The target was a TlpA family protein disulfide reductase from an Anaerolineales bacterium.

Target sequence: MVLNFWASWCKPCEQEAAELEEAWKFYEADDEVVFLGADYVDTEPEARAYLKKYGITFSNGPDMGTKISQMFRIRGVPETYFIDQNGVLYFVKIGPFVSVDEIKSIVAQKLP

Starting nanobody (numbered sequentially): QVQLQESGGGLVQAGGSLRLSCAASGTTSTILLMGWYRQAPGKEREFVATIIITGTTDYADSVKGRFTISRDNAKNTVYLQMNSLKPEDTAVYYCAVYAFGGGSYDYWGQGTQVTVSS

The two are predicted to dock like this:
Amino acid sequence: MVLNFWASWCKPCEQEAAELEEAWKFYEADDEVVFLGADYVDTEPEARAYLKKYGITFSNGPDMGTKISQMFRIRGVPETYFIDQNGVLYFVKIGPFVSVDEIKSIVAQKLP
Amino acid sequence: QVQLQESGGGLVQAGGSLRLSCAASGTTSTILLMGWYRQAPGKEREFVATIIITGTTDYADSVKGRFTISRDNAKNTVYLQMNSLKPEDTAVYYCAVYAFGGGSYDYWGQGTQVTVSS
């Protein structure tokens, strides 16, 4: 699982949006890989506009009351958590990805 | 839509133990967060315990050291082991989950009664 914390007001999140979507498109036919976005401290209209602007197609939702962010102890956005099939957190990216290959290499570490 | 089924409630004497279970079904999405809440008669629903997919837990102060939350990710099931039960633990216990896939984040069970007699 790839869990991305983001917000529509987050400029570094915009830098990685295309890379995340491209990586998702590469894996979307693979039932063993899921991408999820958690919208951090944002409004629904602004979050929807962000997803439309960057053509994001993987599943997203608001982190209501910051419940998810607090349990993951995030420091801010963007942060991306890589969790294997057994629920083991094996990689955390603080800040934006610089390439699609960076994302793919991390996902590939735990693919069968 | 996520469907939640609690079980394991009942009547127990003070100092006794119960184990609650809650199985989630009706989703292909990953369940990030699962938890337990309780509501005693005439009181507001209160937080008991929560666990995320990676195993990190959080507890209300009133249950720390007595209650243990755990989850089985393969079964989408959360458990609450309740030890050293007190009369003040008497409540309806609700399972709650956060899951993508249905456009809603908070899903709740119907609740299971726990009654602790003196």

All structures and binding outcomes came from computing and assessing predicted interfaces, not from measurement.

## Round 1: T54R

The CDR2 mutation T54R made predicted binding much weaker. Binder T54 had rested against target I83, whereas the variant could not be placed reliably on the target. A long, charged side chain may have been a poor partner for that hydrophobic residue.

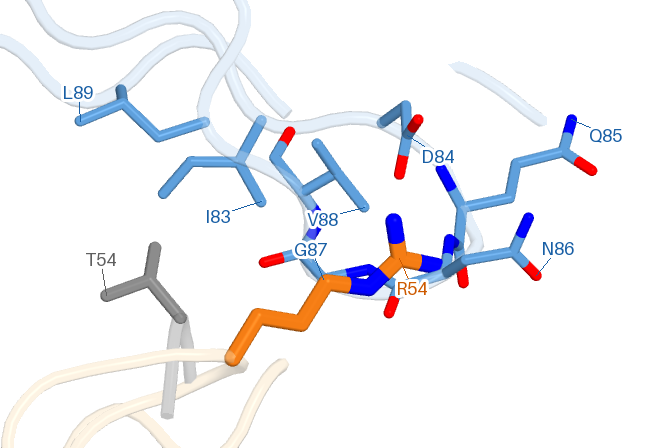
T54R overlaid on the earlier pose, with the old side chain in gray, the new one in orange and target residues, including I83, G87 and L89, in blue. The close-ups each come from a single predicted structure, whose polar contacts are dashed; only those that persist from model to model count as bonds in the text.

## Round 2: L32G and I52V

Together, L32G in CDR1 and I52V in CDR2 were predicted to diminish binding greatly. Binder L32 had contacted target M1, L3 and I68, while binder I52 had covered target M71 and F72. No dependable complex emerged, perhaps because both mutations removed nonpolar surface.

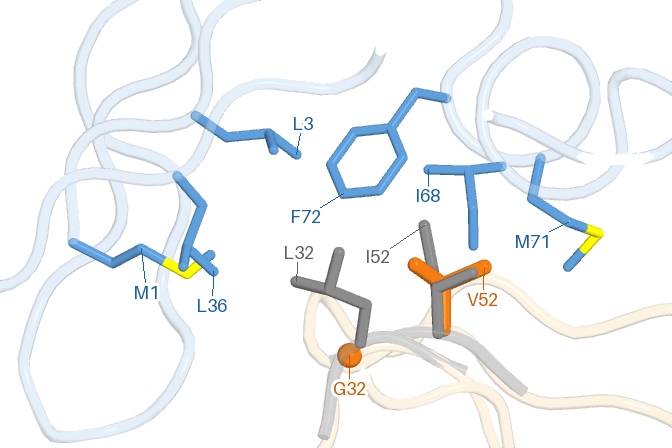
L32G and I52V overlaid on the earlier pose, near target M1, L3, I68, M71 and F72.

## Round 3: T54Y and F100R

Predicted binding was weaker with T54Y and the CDR3 mutation F100R. Binder Y54 met target F72 and L89 instead of I83. Binder F100 had lain across target L36, G37, N60 and G61, but arginine reached only target S59. The nanobody shifted, and its D106 lost a salt bridge to target K67. Neither mutation could be blamed individually.

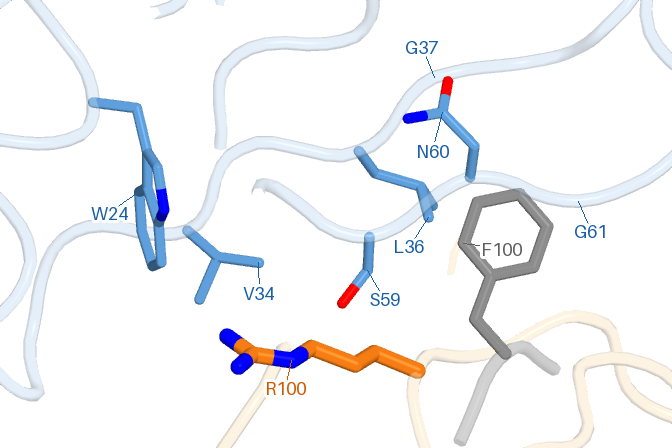
F100R beside target L36, G37, S59, N60 and G61.

## Round 4: T54I

T54I alone left predicted binding far weaker than that of the starting design. Threonine had contacted target I83, but the variant had no trustworthy binding position. Isoleucine would ordinarily suit such a nonpolar neighbor, so the contacts did not explain this result.

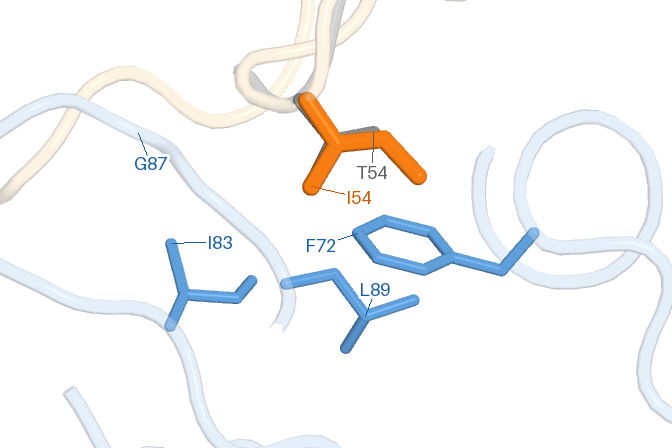
T54I overlaid on the earlier pose, near target F72, I83, G87 and L89.

## Round 5: L32Y and F100Y

Combining L32Y with F100Y was predicted to diminish binding sharply. Binder L32 had faced target M1, L3 and I68, and binder F100 the target strands around G37 and G61. The variant's placement was uncertain. Crowding at binder position 32, or burial of hydroxyl groups without partners, could have contributed.

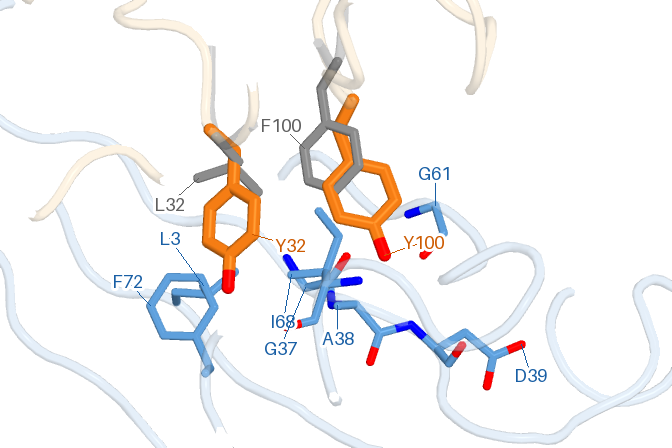
L32Y and F100Y overlaid on the earlier pose, near target L3, G37, G61 and I68.

## Round 6: L32I

L32I was predicted to boost binding and gave a new running best. Binder I32 kept target M1 and I68 as partners and exchanged L3 for L36. Isoleucine branches closer to the backbone than leucine, a shape that may have fitted this hydrophobic patch better. The gain came despite loss of the salt bridge between binder D106 and target K67.

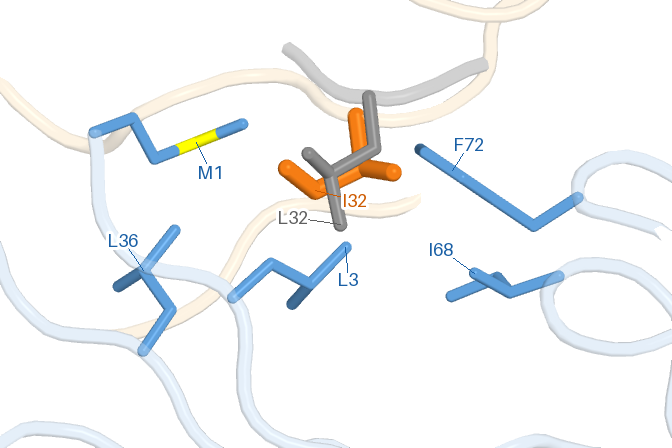
L32I among target M1, L3, L36, I68 and F72.

## Round 7: I32G and Y98S

With I32G and the CDR3 mutation Y98S, predicted binding became much weaker. Binder I32 had engaged target M1, L36 and I68, and binder Y98 had leaned on target M64 and I68. The variant lacked a credible pose, plausibly because two substantial side chains around target I68 were cut back at once.

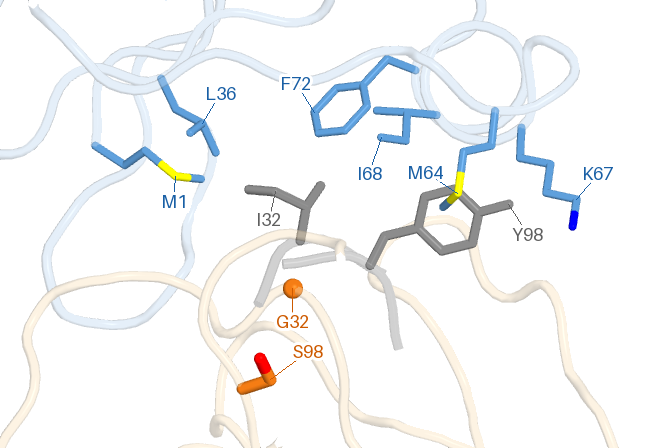
I32G and Y98S near target M1, L36, M64 and I68.

## Round 8: I53W

The CDR2 mutation I53W was predicted to diminish binding severely. Binder I53 had touched target M1, and no reliable arrangement was found with tryptophan. Both side chains are hydrophobic, so the rigid indole ring may simply have been too large.

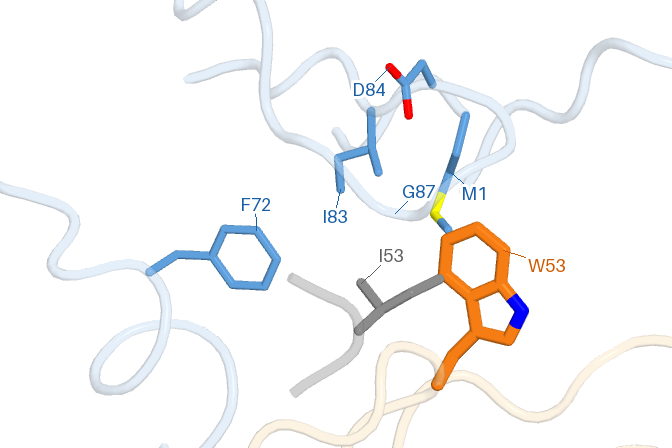
I53W near target M1, F72 and I83.

## Round 9: T54I and F100L

Pairing T54I with F100L made predicted binding stronger, and both were carried forward. Binder I54 added target F72 and L89 to the I83 contact. Binder L100 retained target A38, G61 and I68 while releasing L36 and N60. A main-chain hydrogen bond formed between binder G101 and target N60, and binder N73 bonded to the backbone of target N86.

T54I had been strongly unfavorable in round 4, so its effect appeared to depend on F100L, the inherited L32I, or both.

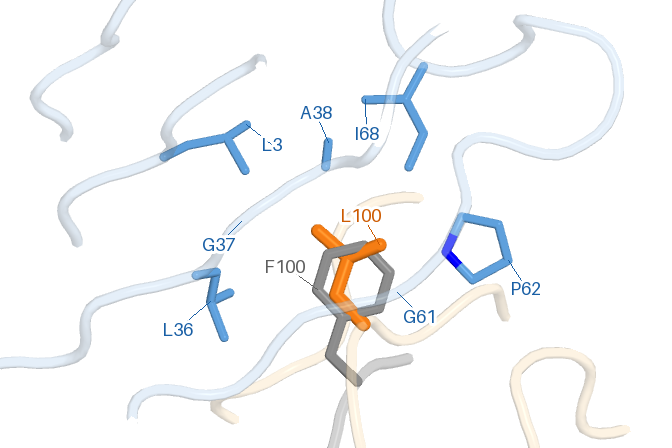
F100L beside target L36, A38, G61 and I68.

## Round 10: I51L and Y105F

Predicted binding was weaker after I51L in CDR2 and Y105F in CDR3. Neither residue at binder position 51 contacted the target consistently. Binder F105 kept tyrosine's contact with target P62 and added G61, so the contacts offered no clear reason for the decline.

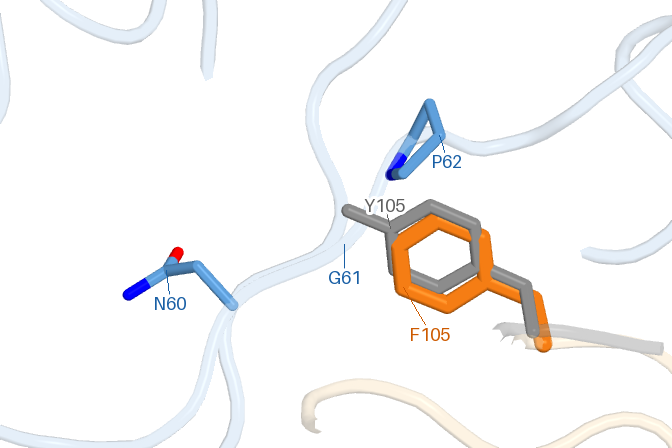
Y105F beside target N60, G61 and P62.

## Round 11: I53E and I54K

I53E and I54K together gave far weaker predicted binding. The binder's isoleucines had covered target M1, F72, I83 and L89, and the variant could not be positioned with confidence. Stripping water from charged groups against this nonpolar surface was probably costly.

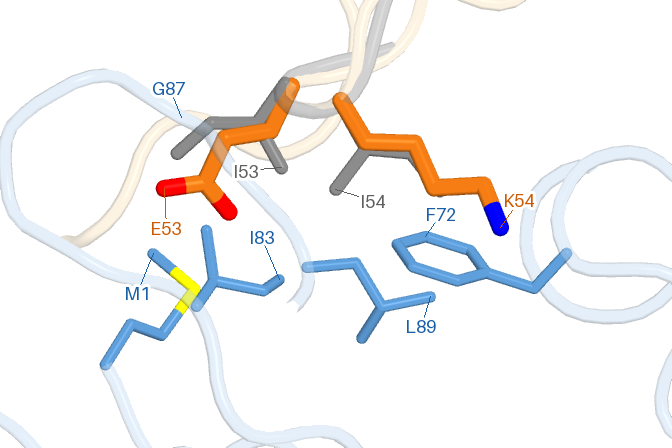
I53E and I54K overlaid on the earlier pose, near target M1, F72, I83 and L89.

## Round 12: T50V and I54F

The CDR2 pair T50V and I54F was predicted to diminish binding. Binder V50 turned a glancing contact with target M71 into a fuller one, and binder F54 still met target F72, I83 and L89. Binder L33 gained contacts along the target helix, while binder T30 lost target L36. The added packing brought no net benefit, for reasons the contacts left unclear.

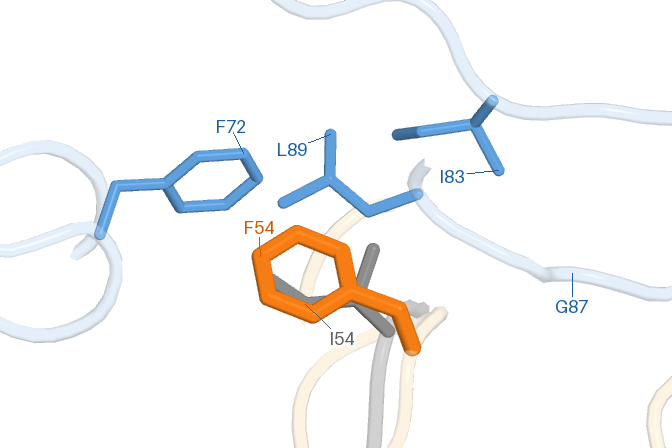
I54F beside target F72, I83, G87 and L89.

## Round 13: I32L and Y105G

Relative to the running best, I32L with Y105G showed weaker predicted binding. Binder position 32 lost target F72, and binder position 105 lost target P62. The hydrogen bonds to target N60 and N86 also disappeared, suggesting that one or both mutations loosened the fit beyond their own sites.

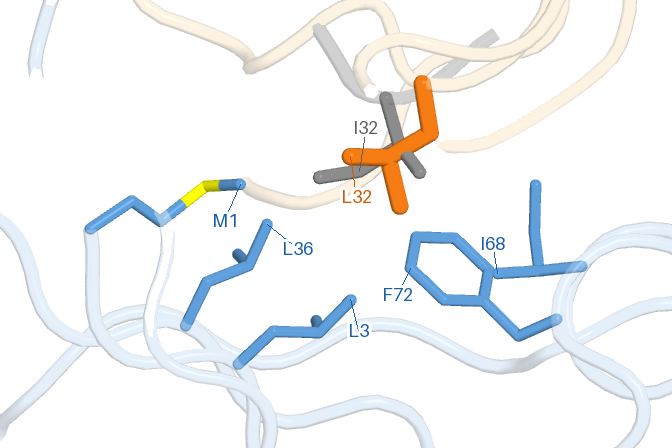
I32L among target M1, L3, L36, I68 and F72.

## Round 14: I52V and L100F

Introducing I52V and L100F was predicted to diminish binding. Binder V52 preserved contact with target M71 and F72, and binder F100 spread onto target L36, G37 and N60. However, binder Y98 and G101 lost their hydrogen bonds to the target backbone at M64 and N60, respectively. The ring may have hindered the seating of CDR3, although valine could also have contributed.

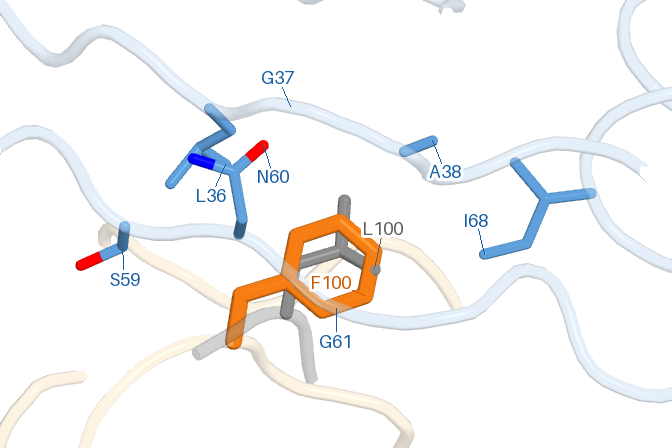
L100F near target L36, G37, A38, N60, G61 and I68.

## Round 15: T30I and G102R

Predicted binding grew stronger with T30I in CDR1 and G102R in CDR3, and both entered the running best. Binder I30 contacted target L36, as threonine had, but with a wholly nonpolar side chain. Binder R102 only brushed target T57, S59 and N60, where glycine had made no lasting contact.

Binder G103 and S104 gained hydrogen bonds to the target backbone at N60 and P62, respectively. These may have outweighed the lost contacts with target L3 and N86, though neither mutation could be credited alone.

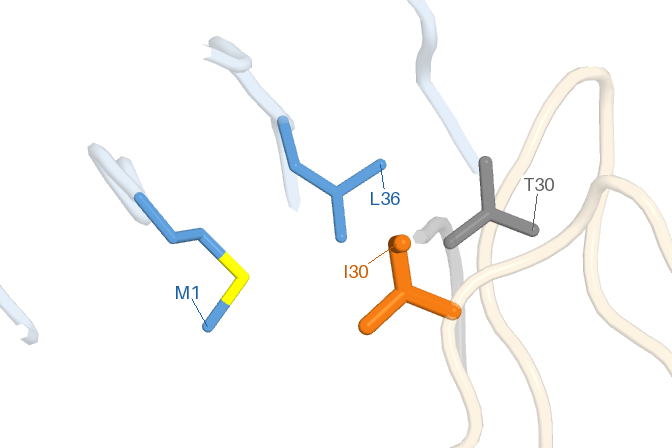
T30I beside target M1 and L36.

## Round 16: R102L

R102L was predicted to diminish binding. Leucine gave up arginine's light contacts with target T57, S59 and N60, and binder G101 and G103 both lost their main-chain bonds to target N60. Arginine therefore seemed to support the loop's alignment beside this polar stretch, despite making little direct contact.

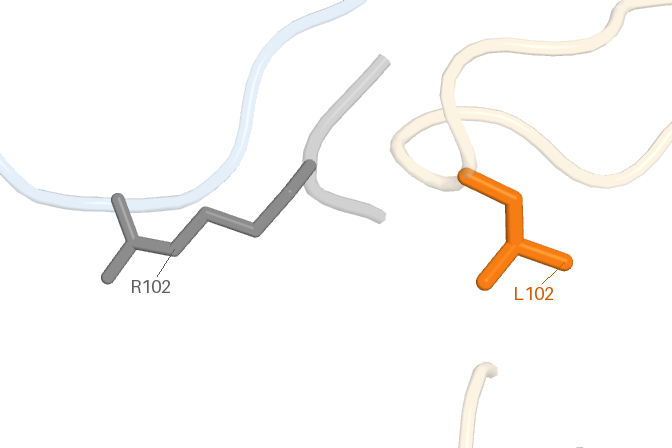
R102L with the old binder overlaid on the new pose and no target residue near enough to be drawn.

## Round 17: D58E and Y98D

Much weaker predicted binding followed D58E in CDR2 and Y98D in CDR3. Binder E58 stayed against target M71. Binder Y98 had contacted target M64, K67 and I68 and hydrogen-bonded to the target backbone at P62 and M64, whereas aspartate merely grazed target I68. The main-chain bonds to target N60 were lost too.

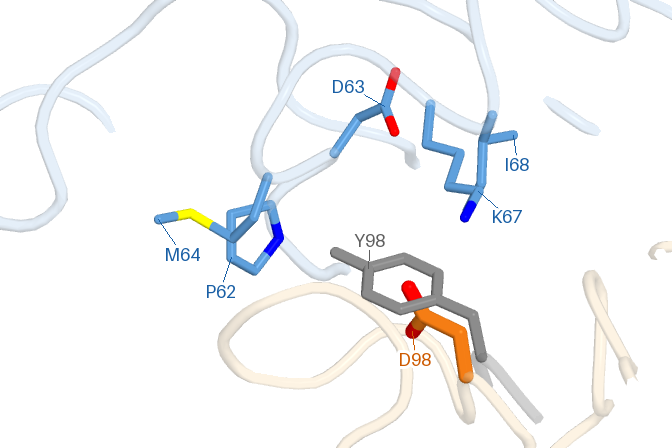
Y98D near target P62, D63, M64, K67 and I68.

## Round 18: Y98D

On its own, Y98D was also predicted to diminish binding greatly, so the previous decline did not require D58E. Binder D98 scarcely reached target I68, and binder G101, G103 and S104 lost their bonds to the target backbone. A short, charged side chain apparently could not replace tyrosine as an anchor for CDR3.

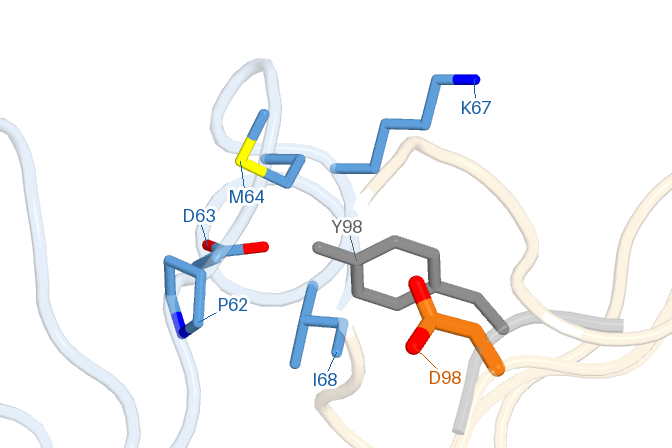
Y98D beside target P62, D63, M64, K67 and I68.

## The final design and the target's preferences

The best design came from round 15 and carried T30I, L32I, T54I, F100L and G102R. Its predicted binding was much stronger than that of the starting nanobody, with moderate confidence in the modelled interface.

Final sequence: QVQLQESGGGLVQAGGSLRLSCAASGTTSIIILMGWYRQAPGKEREFVATIIIIGTTDYADSVKGRFTISRDNAKNTVYLQMNSLKPEDTAVYYCAVYALGRGSYDYWGQGTQVTVSS

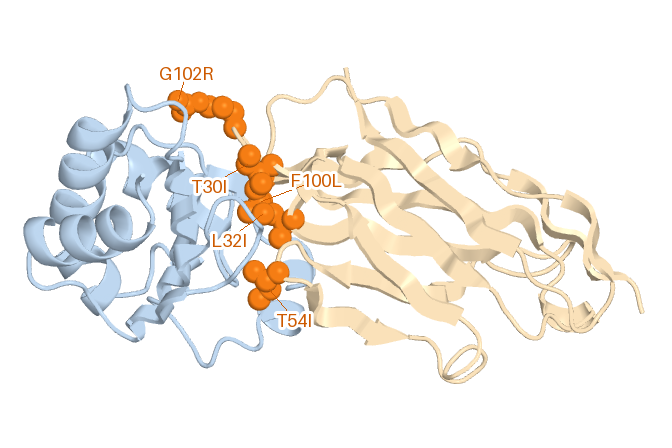
The final complex, with the target in pale blue, the binder in pale orange and side chains that differ from the start as orange spheres.

The predictions favored medium-sized aliphatic side chains on the target's hydrophobic face. Binder I30 and I32 covered target L36, M1 and I68, while binder I52, I53 and I54 covered target M71, F72, M1, I83 and L89. Binder I54 was favored only alongside I32 and L100.

In CDR3, the predictions preferred tyrosine at 98 for packing and hydrogen bonding, leucine at 100 against the target strands, and arginine over leucine at 102. These accompanied hydrogen bonds to the target backbone at N60, P62 and M64, which seemed to matter more than extra packing.

The predictions disfavored tryptophan at binder position 53, arginine at 54 and aspartate at 98. Paired mutations also argued, less directly, against glycine or tyrosine at 32 and against charge at 53, 54 or 100.